# Shaping a minibinder against a salmon louse protein

We begin with a 64-residue minibinder: HIEILRAPADELEKLSEKEKKLLIKLVARNGMSVSDDEEENEESLKKRFELYKEKIKELKEASQ

Its target was a luciferin-regenerating enzyme-like protein from Lepeophtheirus salmonis: MYYIDYIRGVLLEFHYDLQRVKASAYYKLVDFKDIGLHGHPSGLALDTKGYLWIGFRGTGQIARIHPRKPDKINRILTIPQPDVTDIAFDNLKDTLYVLTRKSLYALRNIGAQGVLQPGYA

This is the structural model for those sequences.
């Protein structure tokens, strides 16, 4: 399961032990600043090809990163509003929604389809 | 070819962070106000966004 430490700006992976019903380990996959992403992470979405999409507050960047190659940014987009607060994939179409302080954006034909994130409503 | 649609976020600062997370999930997951076979455009995006903003606002006011 993937998690963002929003204060430290790091992507984490943790393994959940179903027999003991607790997390057994945490692994830092990447520090976003180390790969040139200097905004504050604000939103995480997963696509059907296993990529993570992360929004960045302050820079307006949306980055696509594979968790098994986390030191390489697969795609990066910049939207006109720098204050990204959340992102989410449409449940039917290849559209990514980006919430900012001033606008909601829909990025249609983004070339990816989202999956529902486990453990969140 | 990515198409970028925009809807204004009037009064968004009045919502809590939890309510904003619910708002984007409602916009993304439900498709309630637009036929499944219609393509999203700026007009339909604005209508859905305003619909869900008003619903969250009504729930907030009812809890006070």
């Amino acid at each position: 399961m993937y998690y963002i430490d929003y204060i430290r700006g790091v992507l984490l992976e943790f393994h959940y032990d179903l027999q003991r019903v607790k997390a057994s380990a945490y692994y830092k996959l990447v520090d976003f600043k180390d790969i040139g992403l200097h905004g504050h992470p604000s939103g995480l979405a997963l696509d059907t090809k296993g990529y993570l999409w992360i929004g960045f507050r302050g820079t307006g960047q949306i980055a696509r990163i594979h968790p098994r190659k986390p030191d390489k940014i697969n795609r990066i987009l910049t939207i006109p509003q720098p204050d990204v607060t959340d992102i989410a994939f449409d449940n039917l179409k290849d559209t990514l929604y980006v919430l900012t302080r001033k606008s909601l954006y829909a990025l249609r034909n983004i070339g990816a389809q989202g999956v529902l994130q486990p453990g969140y409503a | 070819h990515i198409e970028i649609l925009r809807a204004p976020a009037d009064e968004l600062e009045k919502l809590s962070e939890k309510e904003k997370k619910l708002l984007i999930k409602l916009v993304a997951r439900n498709g309630m106000s637009v036929s499944d076979d219609e393509e999203e455009n700026e007009e339909s995006l604005k209508k859905r966004f305003e619909l869900y903003k008003e619903k969250i606002k009504e729930l907030k006011e009812a809890s006070q």

Every structure and effect here was predicted by computer and judged at the interface, not measured.

The binder's first strand paired with a target strand, Glu3, Leu5 and Ala7 making backbone hydrogen bonds to the target's Arg108, Ala106 and Leu104. Two binder helices laid Ile24, Val27, Leu45 and Phe49 over a hydrophobic patch around target Tyr97, Leu99 and Leu104. This was our first working design, meaning the best so far, from which each variant was made and against which it was compared.

## The rim and the paired strand

The first variant was Lys25→Gln/Glu39→Arg. Lys25, on the first helix, had hydrogen-bonded to the backbone of target Ala121, and Glu39, on the second, had formed a salt bridge with target Arg108. When these mutations were introduced, predicted binding improved, and both were carried forward. Gln25 only grazed target Ala88, and Arg39 found no lasting partner. The benefit may have been indirect: binder Met32 and Val34 now lay against Arg108, and binder Glu13 paired with target Arg101.

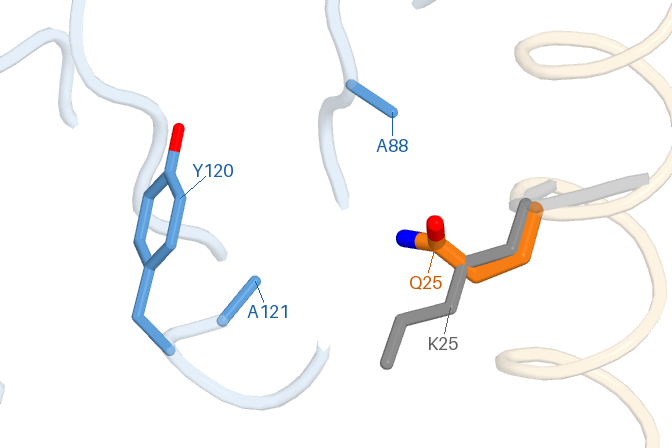
Lys25→Gln, with the old side chain gray, the new one orange, and target Ala88, Tyr120 and Ala121 blue. Each close-up shows one of several predicted models, with close polar atoms joined by dashes; the text follows the consensus of the predictions, so the two can differ.

Ala7→Glu/Glu13→Arg changed the strand residue bonded to target Leu104 and the loop residue paired with target Arg101. When it was modeled, the complex was greatly destabilized. No reliable placement emerged, so we can only suspect the charge beside a hydrophobic patch, or repulsion between arginines.

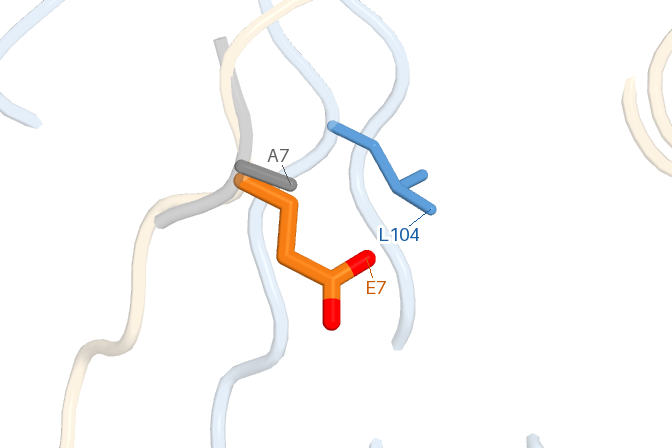
Ala7→Glu beside target Leu104.

In Ile4→Pro/Arg6→Lys, the strand's isoleucine had touched target Tyr105 and Leu107, and its arginine had hydrogen-bonded to target Ser103. What the pair did to predicted binding was weaken it sharply. The Leu107 contact and Ser103 bond disappeared, as did binder Glu3's backbone bond. Proline, which lacks an amide hydrogen and constrains the backbone, may have distorted the strand.

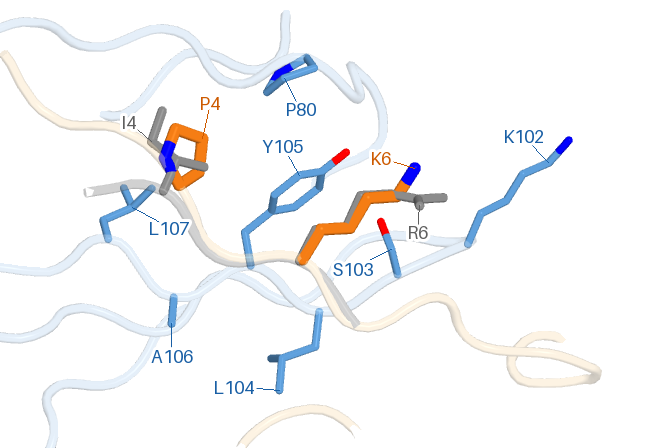
Ile4→Pro/Arg6→Lys along target residues Lys102 to Leu107.

## The helical face

Ile24→Trp/Phe49→Leu replaced an isoleucine nestled among target Asp86, Ile87, Ala88, Tyr97 and Leu99, and a ring resting on target Leu99 and Leu104. Computationally, this variant bound less favorably than the working design. Trp24 hydrogen-bonded to Asp86, but binder Lys21 lost its salt bridge there, and Leu49 hardly reached Leu104. Added bulk at one site apparently could not offset those losses.

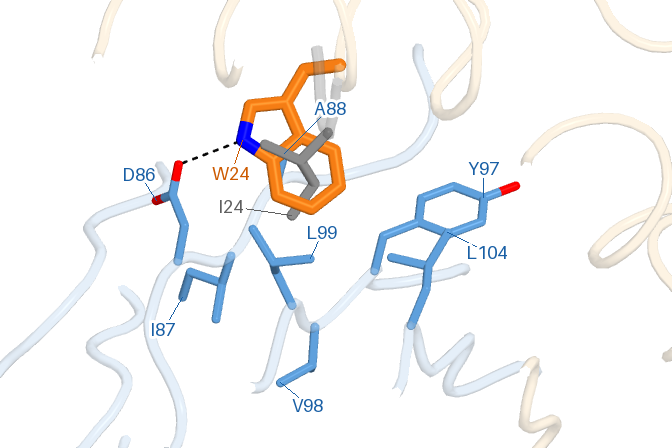
Ile24→Trp among target Asp86, Tyr97, Leu99 and Leu104.

Ala28→Asn altered a first-helix residue that sat against target Tyr97 and shared a backbone hydrogen bond with target Asn91. Incorporating it was predicted to reduce affinity greatly. The binder could not be placed with confidence, perhaps because this spot had little room for a larger, polar side chain.

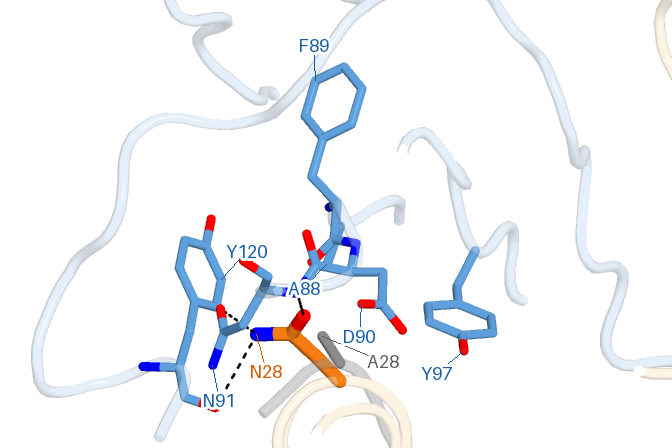
Ala28→Asn near target Ala88, Asn91 and Tyr97.

Lys20→Trp, on the same helix, replaced a lysine that just brushed target Leu99. When it entered the working design, predicted binding declined. The tryptophan lay against target Thr85 and Leu99, and binder Leu12 reached target Arg101, so the contacts did not explain the decline.

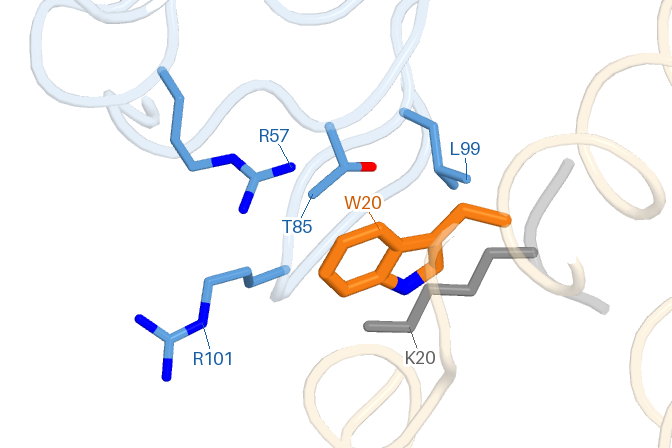
Lys20→Trp near target Thr85, Leu99 and Arg101.

## The strand and its adjoining loop

Next came Glu3→Leu/Leu12→Lys. Glu3 had held target Arg108 by both backbone bond and salt bridge, while Leu12 covered target Leu99. When the pair was modeled, the complex was severely destabilized. No convincing arrangement was found. Removing a charge pair and putting charge on a hydrophobic contact could each have contributed.

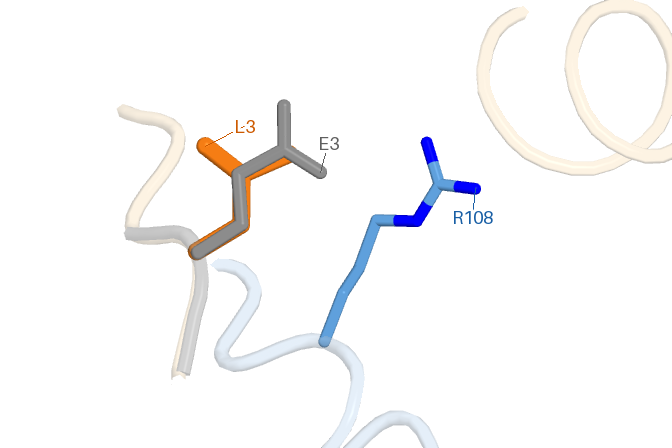
Glu3→Leu beside target Arg108.

Ala9→Asn/Glu13→Gln lay in the loop, where Ala9 had rested on target Lys102 and Ser103, and Glu13 had bridged to target Arg101. Its predicted effect was to weaken binding. Asn9 kept only the backbone bond to Lys102, and neutral Gln13 touched Arg101 without a salt bridge. Either loss might have mattered, as might the departure of binder Met32 and Val34 from target Arg108.

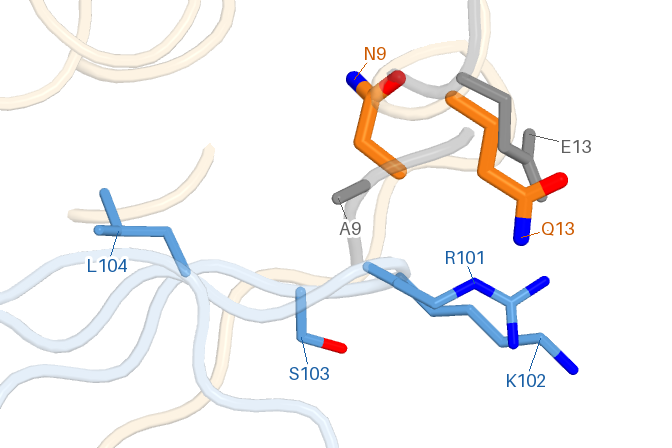
Ala9→Asn/Glu13→Gln beside target Arg101, Lys102 and Ser103.

## The first helix's edge and the loops

Arg29→Lys changed a helix residue in glancing contact with target Asn91. Computationally, this variant bound less favorably than the working design. Lysine kept the charge and skimmed target Asn91 and Tyr120, leaving no clear structural explanation.

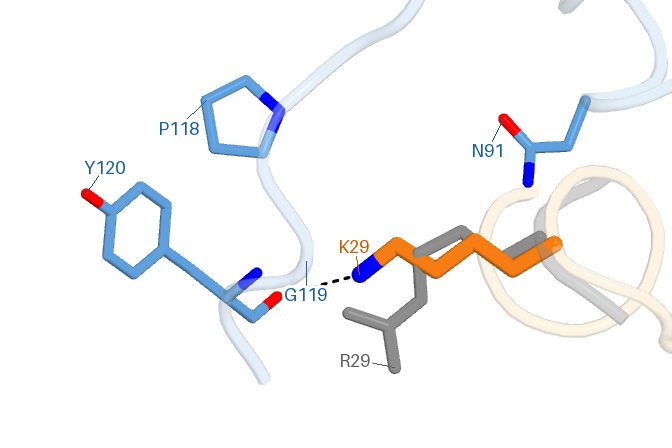
Arg29→Lys near target Asn91 and Tyr120.

Gln25→Leu replaced the glutamine that grazed target Ala88. Incorporating it was expected to reduce affinity. Leucine made no consistent contact, binder Ala28 lost its backbone bond to target Asn91, and binder Met32 and Val34 left target Arg108. The helix and following loop may have shifted.

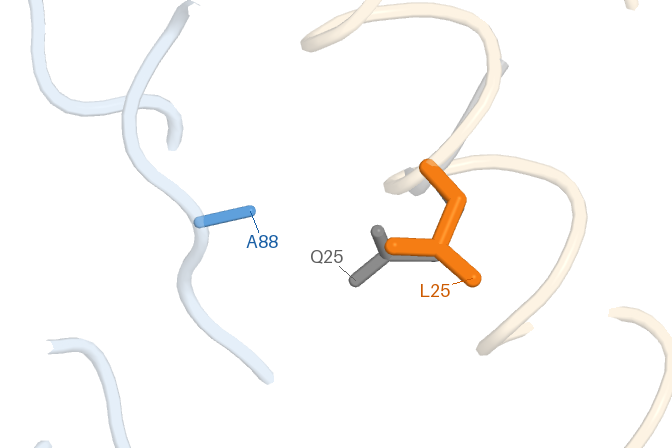
Gln25→Leu beside target Ala88.

Gln25→Phe/Asn41→His changed that same glutamine along with a second-helix residue that lightly touched target Arg108. When both were introduced, predicted binding declined steeply. Phe25 settled against target Tyr120, His41 had no stable partner, and binder Met32 lost Arg108. These modest changes did not readily account for so large a drop.

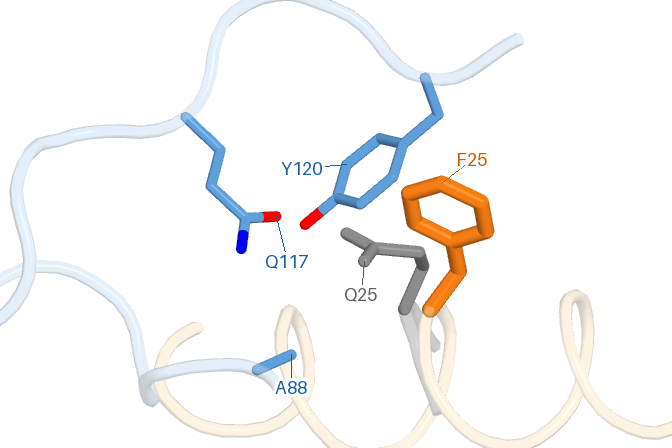
Gln25→Phe near target Ala88, Gln117 and Tyr120.

Ala9→Leu/Gly31→Asp enlarged two loop residues, the alanine against target Lys102 and Ser103 and a glycine at the fringe of target Asp90 and Tyr97. When this was modeled, the complex was destabilized. Leu9 retained only its backbone bond, Asp31 found no steady partner, and binder Ile2 and Leu5 lost some packing. The loops may need small residues, though neither mutation was tested alone.

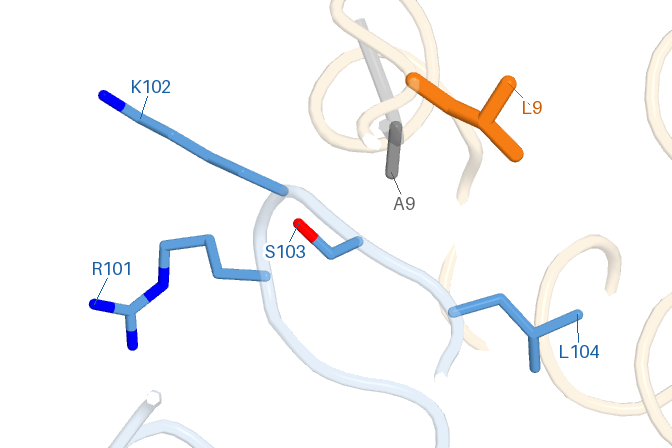
Ala9→Leu beside target Lys102 and Ser103.

## The hydrophobic patch

Ile24→Glu/Leu45→His changed both helices, where Ile24 had spanned target residues including Asp86, Tyr97 and Leu99, and Leu45 had covered target Tyr97, Leu104 and Ala106. What this did to computed binding was weaken it drastically. No trustworthy pose resulted. Burying polar groups was probably costly, especially a carboxylate near Asp86.

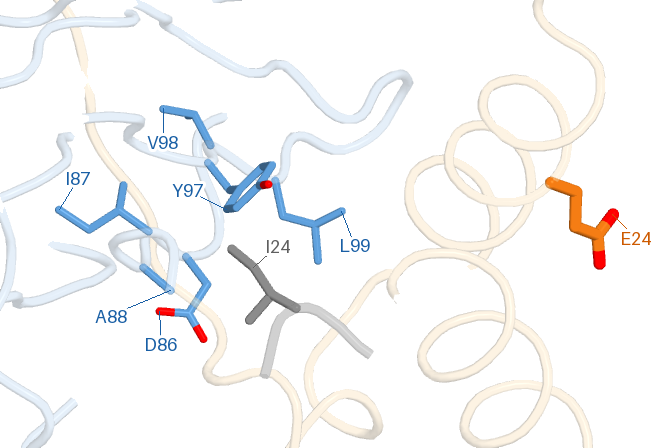
Ile24→Glu, laid onto the earlier design's pose, near target Asp86, Tyr97 and Leu99.

Phe49→Gln exchanged the second-helix ring on target Leu99 and Leu104 for an amide. Computationally, this variant bound far less favorably than the working design. Gln49 made no sustained contact, and although binder Leu12 gained packing, the strand lost several interactions. The ring probably helped seat the whole binder.

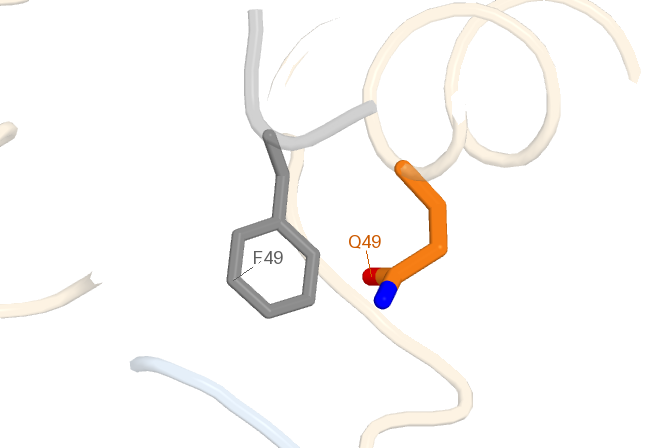
Phe49→Gln, with the old binder laid onto the new pose.

Phe49→Tyr added a hydroxyl to that same ring over Leu99 and Leu104. Incorporating it was predicted to boost affinity, and this became the working design. Tyr49 kept Leu104 but not Leu99, and binder Leu45 gained target Tyr105, while some contacts, including binder Glu13's salt bridge, disappeared. An aromatic ring seemed to suit the site, but the contacts did not show why the hydroxyl helped.

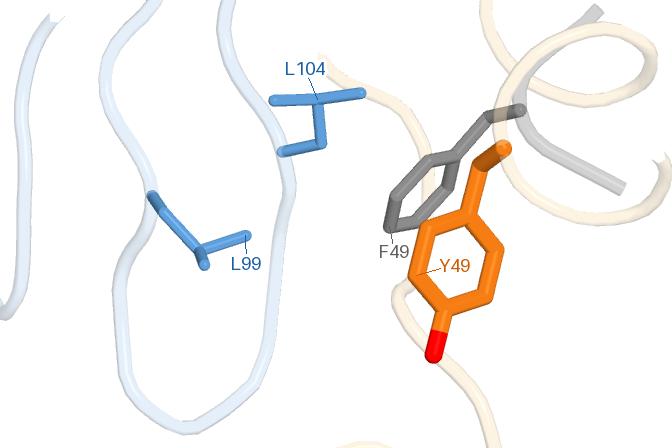
Phe49→Tyr beside target Leu99 and Leu104.

## The first helix and the strand

Gln25→Lys/Arg29→Lys changed residues in faint contact with target Ala88 and Asn91, respectively. When the pair entered the working design, predicted binding held about steady, and it was not kept. Lys25 brushed target Gln117, and Lys29 still skimmed Asn91. Since Arg29→Lys alone had been unfavorable earlier, glutamine may have held no advantage over the original lysine at 25.

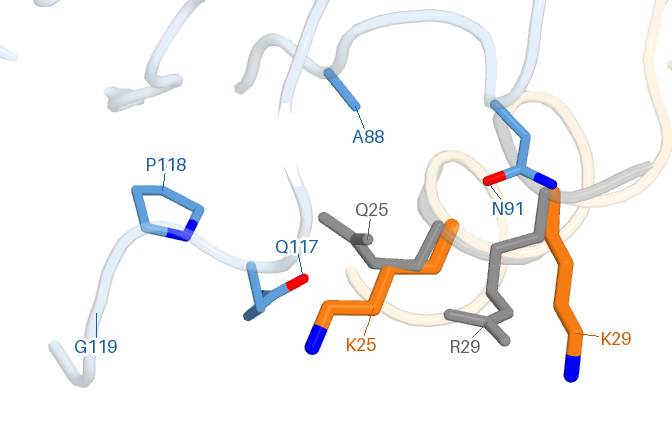
Gln25→Lys/Arg29→Lys near target Ala88, Asn91 and Gln117.

Ala7→Met/Ala28→Leu enlarged the alanines whose backbones bonded to target Leu104 and Asn91. When it was modeled, the complex was strongly destabilized. The binder's position became uncertain. Crowding would fit every substitution tried at these sites, polar or hydrophobic, although position 7 was never changed alone.

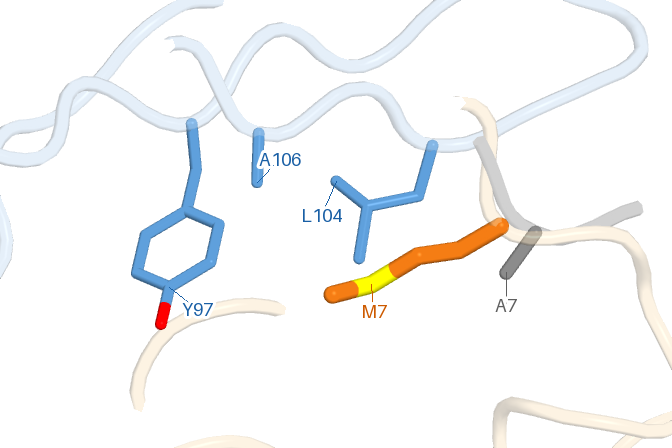
Ala7→Met near target Tyr97, Leu104 and Ala106.

## The whole interface

The best design carried Lys25→Gln/Glu39→Arg/Phe49→Tyr and was predicted to bind far better than the start, with a confidently modeled interface: HIEILRAPADELEKLSEKEKKLLIQLVARNGMSVSDDERENEESLKKRYELYKEKIKELKEASQ

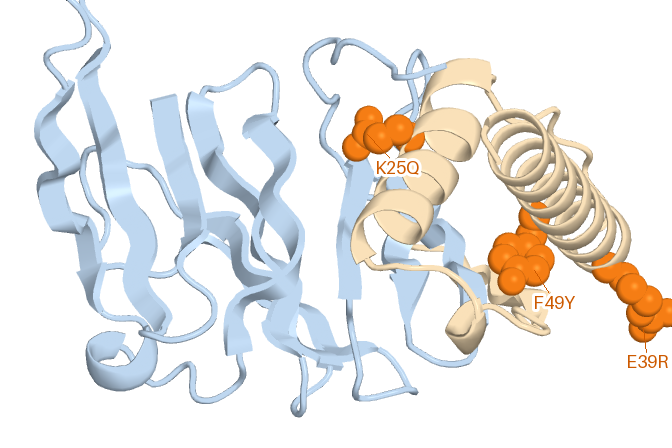
The final complex, with the target pale blue, the binder pale orange, and the side chains from Lys25→Gln/Glu39→Arg/Phe49→Tyr as orange spheres.

So what did this target want? The predictions favored an intact binder strand along target Leu104 to Arg108, with hydrophobic side chains at 2, 4 and 5, an acidic Glu3 facing Arg108, and Arg6 bonded to target Ser103. Over the hydrophobic patch, they favored aliphatic binder residues at 12, 24, 27 and 45, and an aromatic ring at 49, with tyrosine the best tried. Binder Lys21 and Arg48 supplied polar links to target Asp86 and Tyr97.

They also favored alanine at binder positions 7, 9 and 28, and a polar residue at 25. They disfavored variants with proline in the strand, charge on the hydrophobic patch, or large hydrophobic groups at 20 and 25. Many of these preferences came from paired mutations, so the clearest lessons were to keep 28 small and 49 aromatic.